Engineer: The target is an HD domain-containing protein from Bacteria candidate phyla.

Target sequence: MAGLDVTALFEARGDGHYGEAVTQRDHALQCAALASRAGGDDELVLAALLHDLAHLAVPEGRETAERHHGHHGAALVAPFVPARVAWIIEHHVAAKRYLCAVDPVYLERLSPASVHSLAVQGGPLHREEAMAVAAHPWFPDALNVRRWDEEAKDPQAKTPPLSAWVPLLERYFGPQTLRRA

Starting minibinder: MTKEEKEAEIKLLREWLKIRKALMKFLKRTHKRYKEEGKEENIPTMKQIVIFYRRTKKDYENDYRELMALLS

Co-folded model of the target and the binder:
Amino acid sequence: MAGLDVTALFEARGDGHYGEAVTQRDHALQCAALASRAGGDDELVLAALLHDLAHLAVPEGRETAERHHGHHGAALVAPFVPARVAWIIEHHVAAKRYLCAVDPVYLERLSPASVHSLAVQGGPLHREEAMAVAAHPWFPDALNVRRWDEEAKDPQAKTPPLSAWVPLLERYFGPQTLRRA
Amino acid sequence: MTKEEKEAEIKLLREWLKIRKALMKFLKRTHKRYKEEGKEENIPTMKQIVIFYRRTKKDYENDYRELMALLS
Repeated sequence: MAGLDVTALFEARGDGHYGEAVTQRDHALQCAALASRAGGDDELVLAALLHDLAHLAVPEGRETAERHHGHHGAALVAPFVPARVAWIIEHHVAAKRYLCAVDPVYLERLSPASVHSLAVQGGPLHREEAMAVAAHPWFPDALNVRRWDEEAKDPQAKTPPLSAWVPLLERYFGPQTLRRA
Repeated sequence: MTKEEKEAEIKLLREWLKIRKALMKFLKRTHKRYKEEGKEENIPTMKQIVIFYRRTKKDYENDYRELMALLS
């Protein structure tokens, strides 16, 4: 299987803000750092780093892309990563919709961009949907990634650079290109 | 349905009723805030908030009926 040059995607397209205070690159790096600091294993850190990868791979500005970015991101990485990683990426949108359905504190703290995207994504989950997704053994991981996703919007945060993640990415995706080498 | 299963379902429904009330309150406040802000760009989101409120209210009524049936 040919690899996927994740670092090239971040370098080429990672400067977009998409309605938030930080770039997509900084957002991804903050999520990965939060997962690592929480003691997450390599799969969880990888899922956090890549949860929004579809925004980098899909042309900007589409409501349909925003609605399905979890599915598209999961499909993009699925050939290269364990099923758990792809599952977490696919379901981090469902995790948001779940938390909006069951956690009033989480709901009160959503950014304005996250409120808008919630509406596009179908709103808080129905009870039956929430109960079904919560039964999956990897759903706690998706919940963790979603909570870090909401936290990873700090323009002052200090994180390891993208280059720090190259060894992890190369394990799964093959050679990575950093233009500043 | 066993006695333990019935008691667990009652507890679950009571938790969902509390959650749905909190969600309805949030959706009302958010709609009111957007209405007061008056930004045209928020109109599509306001329409979705109304849809979600109505859905949540229906779910509340359904859960309430289920709870009353189990308690009877």

Analyst: Every structure and binding outcome here is a prediction, with no experimental measurement behind it.

Engineer: Is F26W, in the binder's first helix, expected to increase affinity for the target?

Analyst: Yes, a large increase is expected. F26 rests against target L107 and E108. Tryptophan keeps those contacts, reaches target L110 and V115, and hydrogen bonds to the L107 backbone. Its broader ring and its NH donor, which phenylalanine lacks, probably both help. Elsewhere, binder L23 now meets target L107, and binder D59 hydrogen bonds to target H126. This design becomes the parent.

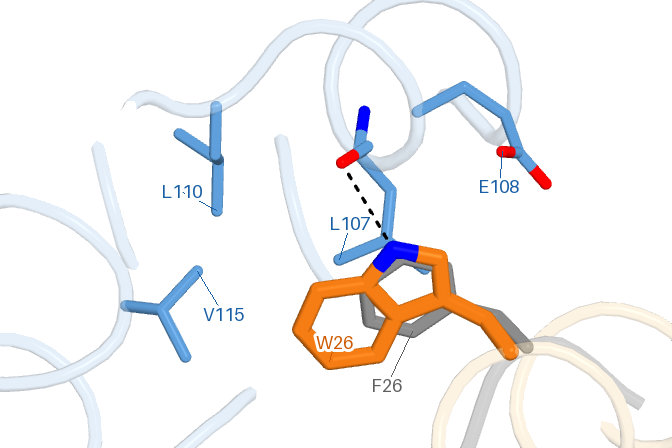
F26W beside target L107, E108, L110 and V115, with the old side chain gray, the new one orange and target residues blue. Only one of the repeated predictions is pictured each time, with dashes for its possible hydrogen bonds; a bond that most other predictions lack is treated as absent in the text.

Engineer: Can Q48N, in the binder's second helix, be regarded as beneficial for engaging the target?

Analyst: No, it is predicted to be detrimental. Q48 lies against target A119, whereas the shorter asparagine hydrogen bonds to that residue's backbone. The new bond apparently does not make up for the lost packing.

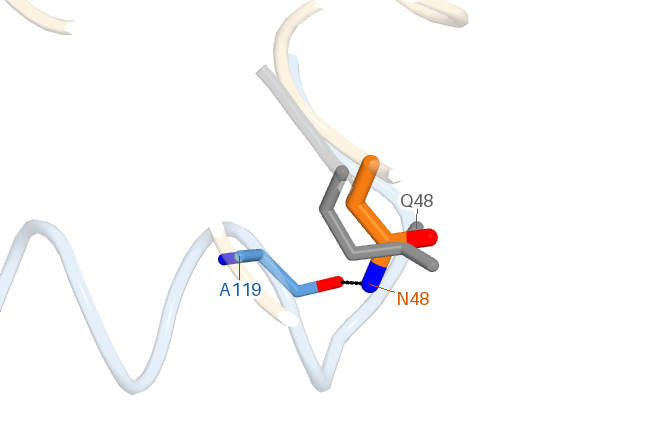
Q48N with target A119.

Engineer: Does Q48I hurt or help binding?

Analyst: It hurts badly in the prediction. Isoleucine still touches target A119, though its branched, nonpolar shape may fit less well than glutamine. The bond from binder D59 to target H126 also disappears, but the contacts do not clearly explain so large a drop.

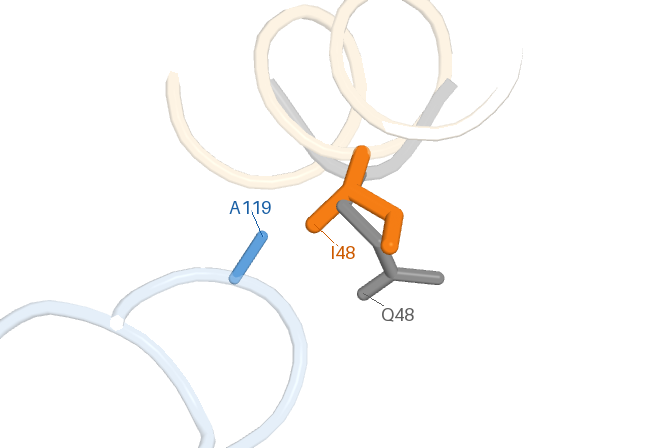
Q48I next to target A119.

Engineer: Does W26M retain, exceed or fall short of the parent's binding?

Analyst: It is predicted to fall far short, and the design has no reliable placement on the target. A flexible methionine probably cannot replace the flat ring spanning target L107, E108, L110 and V115, and its side chain cannot donate the hydrogen bond to the backbone.

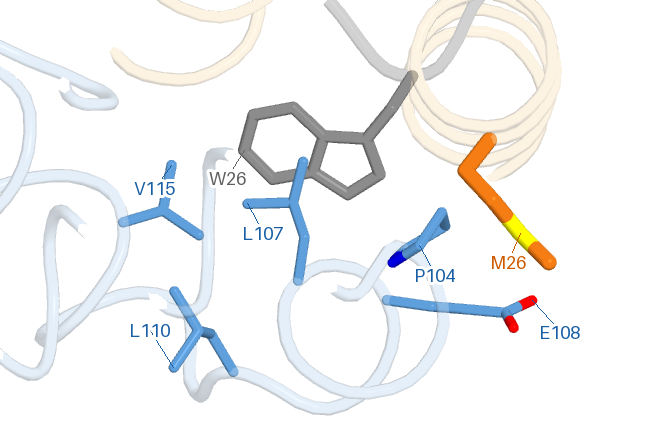
W26M among target P104, L107, E108, L110 and V115.

Engineer: Should we expect L23Y, in the first helix, to raise affinity?

Analyst: No, a large decrease is expected. Binder L23 sits against target L107 and P124, and with tyrosine the bound arrangement becomes uncertain. The ring may be too bulky, or its hydroxyl poorly suited to these nonpolar neighbours.

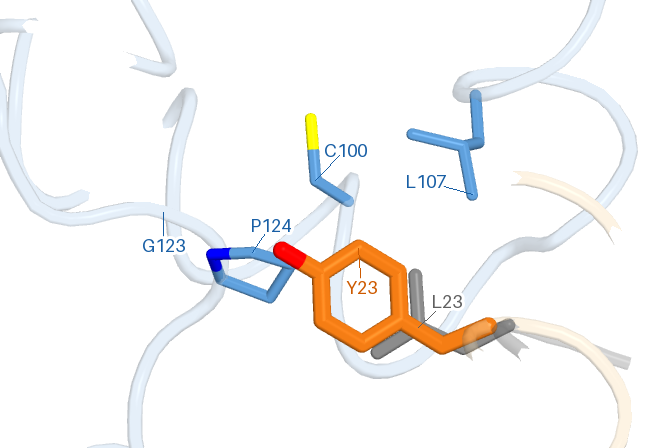
L23Y with target C100, L107, G123 and P124.

Engineer: Is L23F beneficial?

Analyst: No, it is computed to be strongly detrimental, again without a dependable complex. Phenylalanine has no hydroxyl, so the likelier problem for both rings is size and shape. Leucine seems to fit beside target L107 and P124 where a rigid aromatic does not.

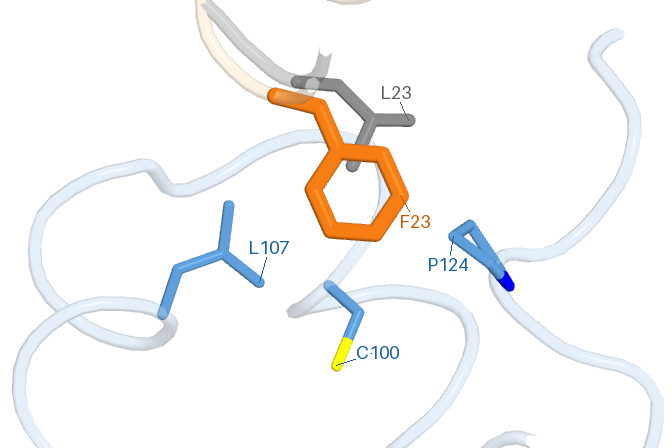
L23F with target C100, L107 and P124.

Engineer: Say whether L13A, earlier in that helix, hurts or helps.

Analyst: Neither; predicted binding is about the same. L13 only grazes target R127, and alanine makes no lasting contact. Binder W16 loses its contact with target A130, and binder D59 its bond to target H126, at no evident cost. The parent keeps L13.

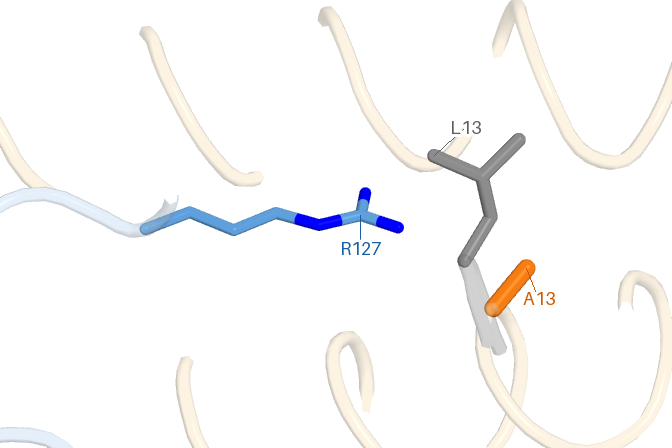
L13A near target R127.

Engineer: How does Y34P compare with the parent's binding?

Analyst: It falls far short in the prediction. Y34, in the binder's first helix, leans on target V115, while the proline design cannot be placed with confidence. Proline removes the aromatic ring and lacks the backbone NH a helix relies on, so it may also distort the binder.

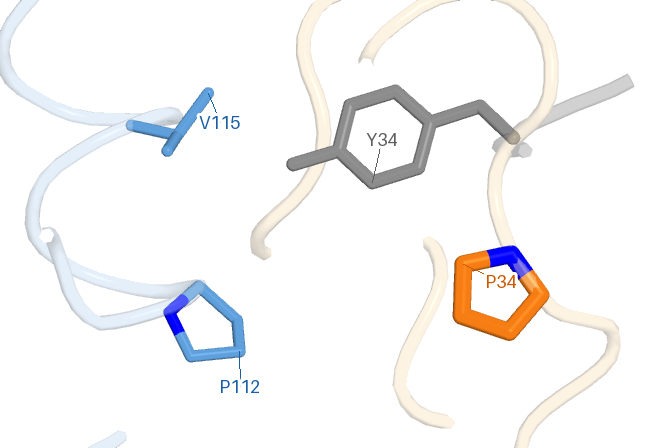
Y34P laid onto the parent's pose, with target P112 and V115.

Engineer: Is Y34A expected to increase affinity?

Analyst: No, a decrease is expected. Alanine loses the contact with target V115 and gains no steady replacement. Since alanine suits helices, this suggests the ring itself contributes, with proline's larger penalty coming from the backbone.

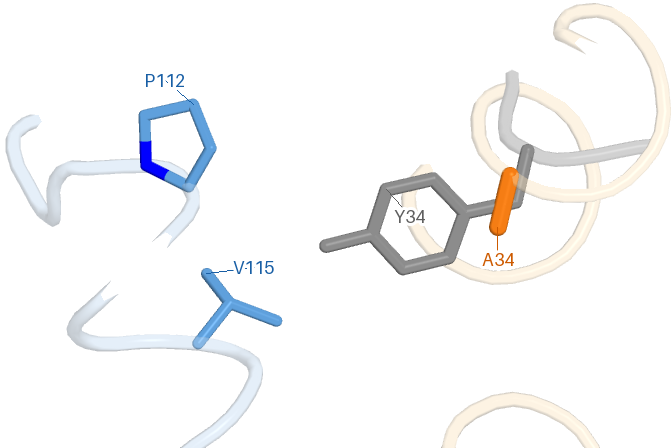
Y34A beside target P112 and V115.

Engineer: Can D59S, in the second helix, be considered beneficial?

Analyst: No, it is predicted to be inconsequential. Serine gives up the hydrogen bond to target H126, while binder T45 picks up contact with target A119. That bond looks dispensable, so its loss is unlikely to explain Q48I. The parent is unchanged.

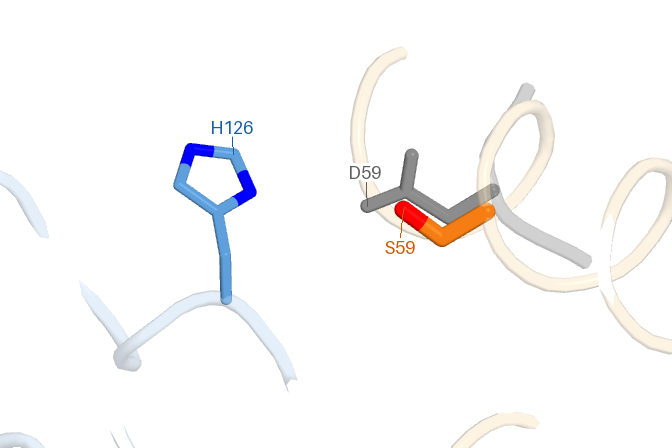
D59S with target H126.

Engineer: Does W16F, in the first helix, help or hurt?

Analyst: It hurts modelled binding greatly. W16 covers target V102, R127 and A130, but phenylalanine reaches only R127. Binder R55 also loses its hydrogen bond to the backbone of target G122. Tryptophan's larger surface seems necessary to bridge this patch.

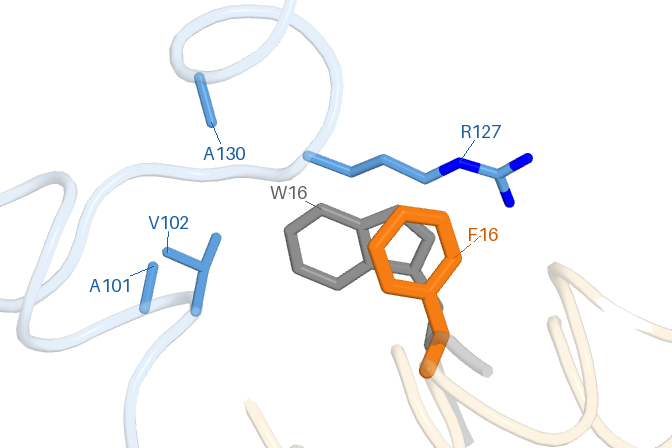
W16F among target A101, V102, R127 and A130.

Engineer: Does L12W match, exceed or fall short of the parent?

Analyst: Its predicted binding falls short. L12, in the first helix, lightly brushes target R127 and M131, and tryptophan finds no stable contact despite its size. This edge of the interface may not accommodate a large ring.

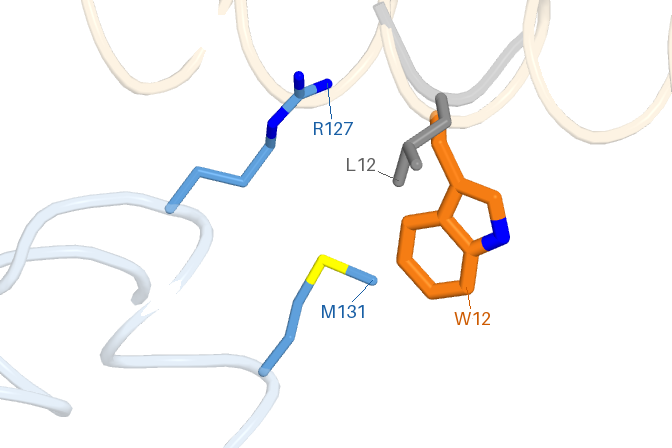
L12W near target R127 and M131.

Engineer: Would F52Q, in the second helix, be expected to improve affinity?

Analyst: No, a steep decrease is expected, with no trustworthy bound structure. F52 lies across target A119, G122, G123 and P124. Glycines leave the loop's backbone accessible to a flat ring, and a flexible, polar glutamine probably covers it poorly.

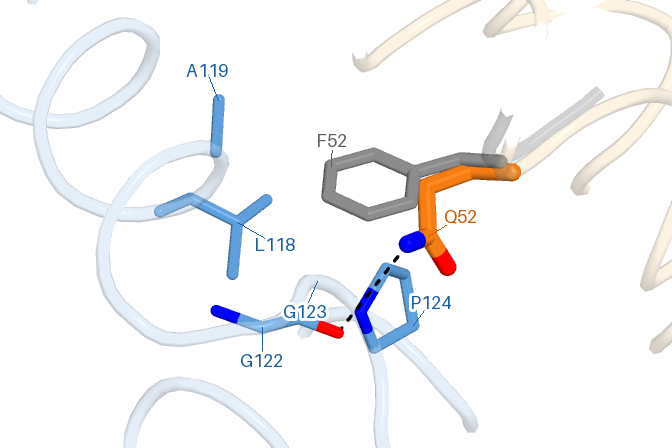
F52Q with target L118, A119, G122, G123 and P124.

Engineer: Does L12Y benefit engagement of the target?

Analyst: No, it is predicted to be detrimental. Tyrosine does settle against target R127, but binder E66 loses its salt bridge to that arginine. Binder W16 also leaves target A130, and binder R55 loses its bond to the target G122 backbone. As with tryptophan, a ring seems to fit poorly here, this time unsettling other contacts.

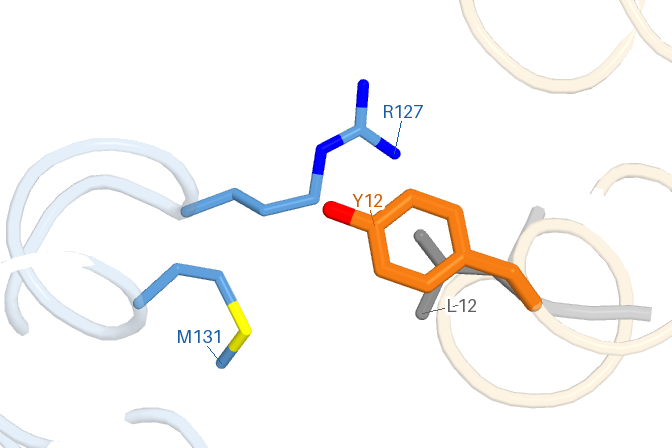
L12Y beside target R127 and M131.

Engineer: Say whether Y34F hurts or helps binding.

Analyst: It helps, according to the prediction. Phenylalanine keeps the contact with target V115 and adds target H116, while binder T45 gains packing against target A119. Removing the hydroxyl may let the ring sit more snugly, preserving the surface that alanine and proline lack. This design, carrying F26W and Y34F, becomes the parent.

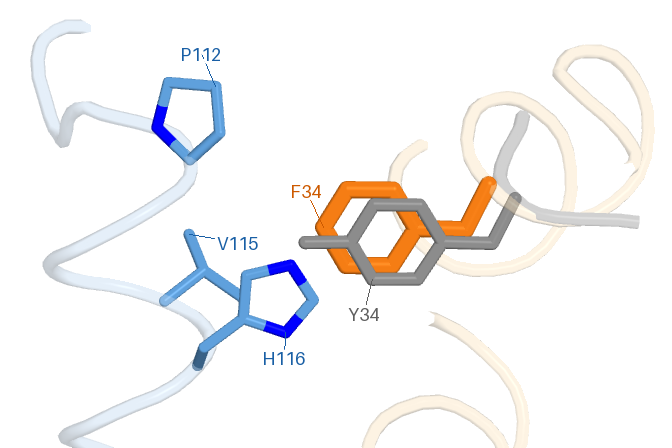
Y34F with target P112, V115 and H116.

Engineer: Does F52V retain, exceed or fall short of that parent's binding?

Analyst: It is computed to fall far short, and no convincing bound arrangement emerges. Valine is nonpolar but probably too short to cover target A119 and the G122 to P124 loop. Together with F52Q, this suggests the site needs a broad ring, and that hydrophobicity alone is insufficient.

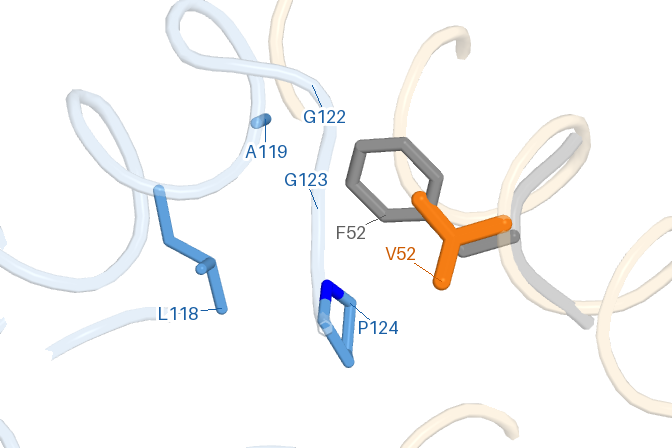
F52V with target L118, A119, G122, G123 and P124.

Engineer: Is I19L, in the first helix, expected to increase affinity?

Analyst: Yes, a large increase is expected. I19 touches target V102, and leucine extends that contact to target P104. The side chains are the same size, but leucine branches farther from the backbone, which may suit this nonpolar surface better. Binder L12 now rests on target R127 and binder W16 reaches target A101, although binder F52 loses target P124. The change is carried forward.

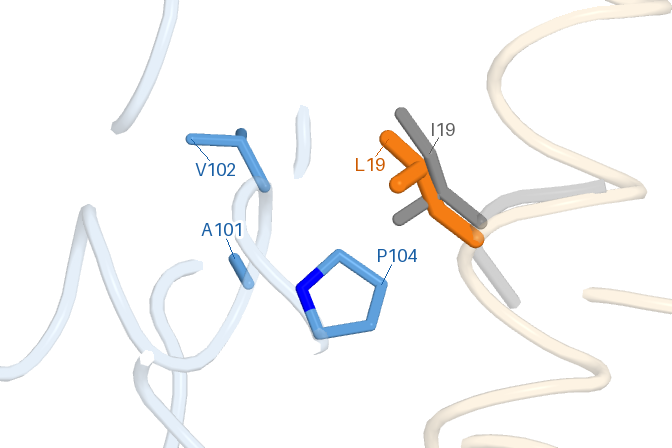
I19L beside target A101, V102 and P104.

Engineer: Which design is best overall?

Analyst: The one combining F26W, Y34F and I19L. Its predicted binding is far better than the starting design's, and its interface is modelled with confidence.

Final sequence: MTKEEKEAEIKLLREWLKLRKALMKWLKRTHKRFKEEGKEENIPTMKQIVIFYRRTKKDYENDYRELMALLS

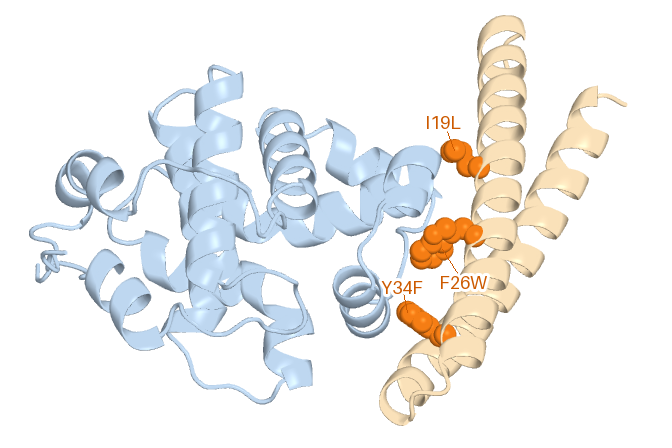
The whole final complex, with the target pale blue, the binder pale orange and the side chains that differ from the start as orange spheres.

Engineer: What does this target want from a binder?

Analyst: The predictions favor closely fitted nonpolar side chains along the binder's first helix. Tryptophan at 16 spans target A101, V102, R127 and A130, and tryptophan at 26 covers the patch around target L107 while bonding to its backbone. Leucine suits 19, against target V102 and P104, and 23, against target L107 and P124. Phenylalanine at 34 meets target V115 and H116.

On the second helix, they favor phenylalanine at 52 over the target's glycine loop and glutamine at 48 against target A119. Polar contacts surround this core, though no change tests them directly. Binder R29 and D63 form salt bridges with target E108 and R127 respectively, binder N42 and T45 hydrogen bond to target H116, and binder R55 bonds to the target G122 backbone.

Binder positions 13 and 59 tolerate alanine and serine respectively. The predictions argue against aromatic rings at 12 and 23, smaller side chains at 16, 26 and 52, asparagine or isoleucine at 48, and alanine or especially proline at 34.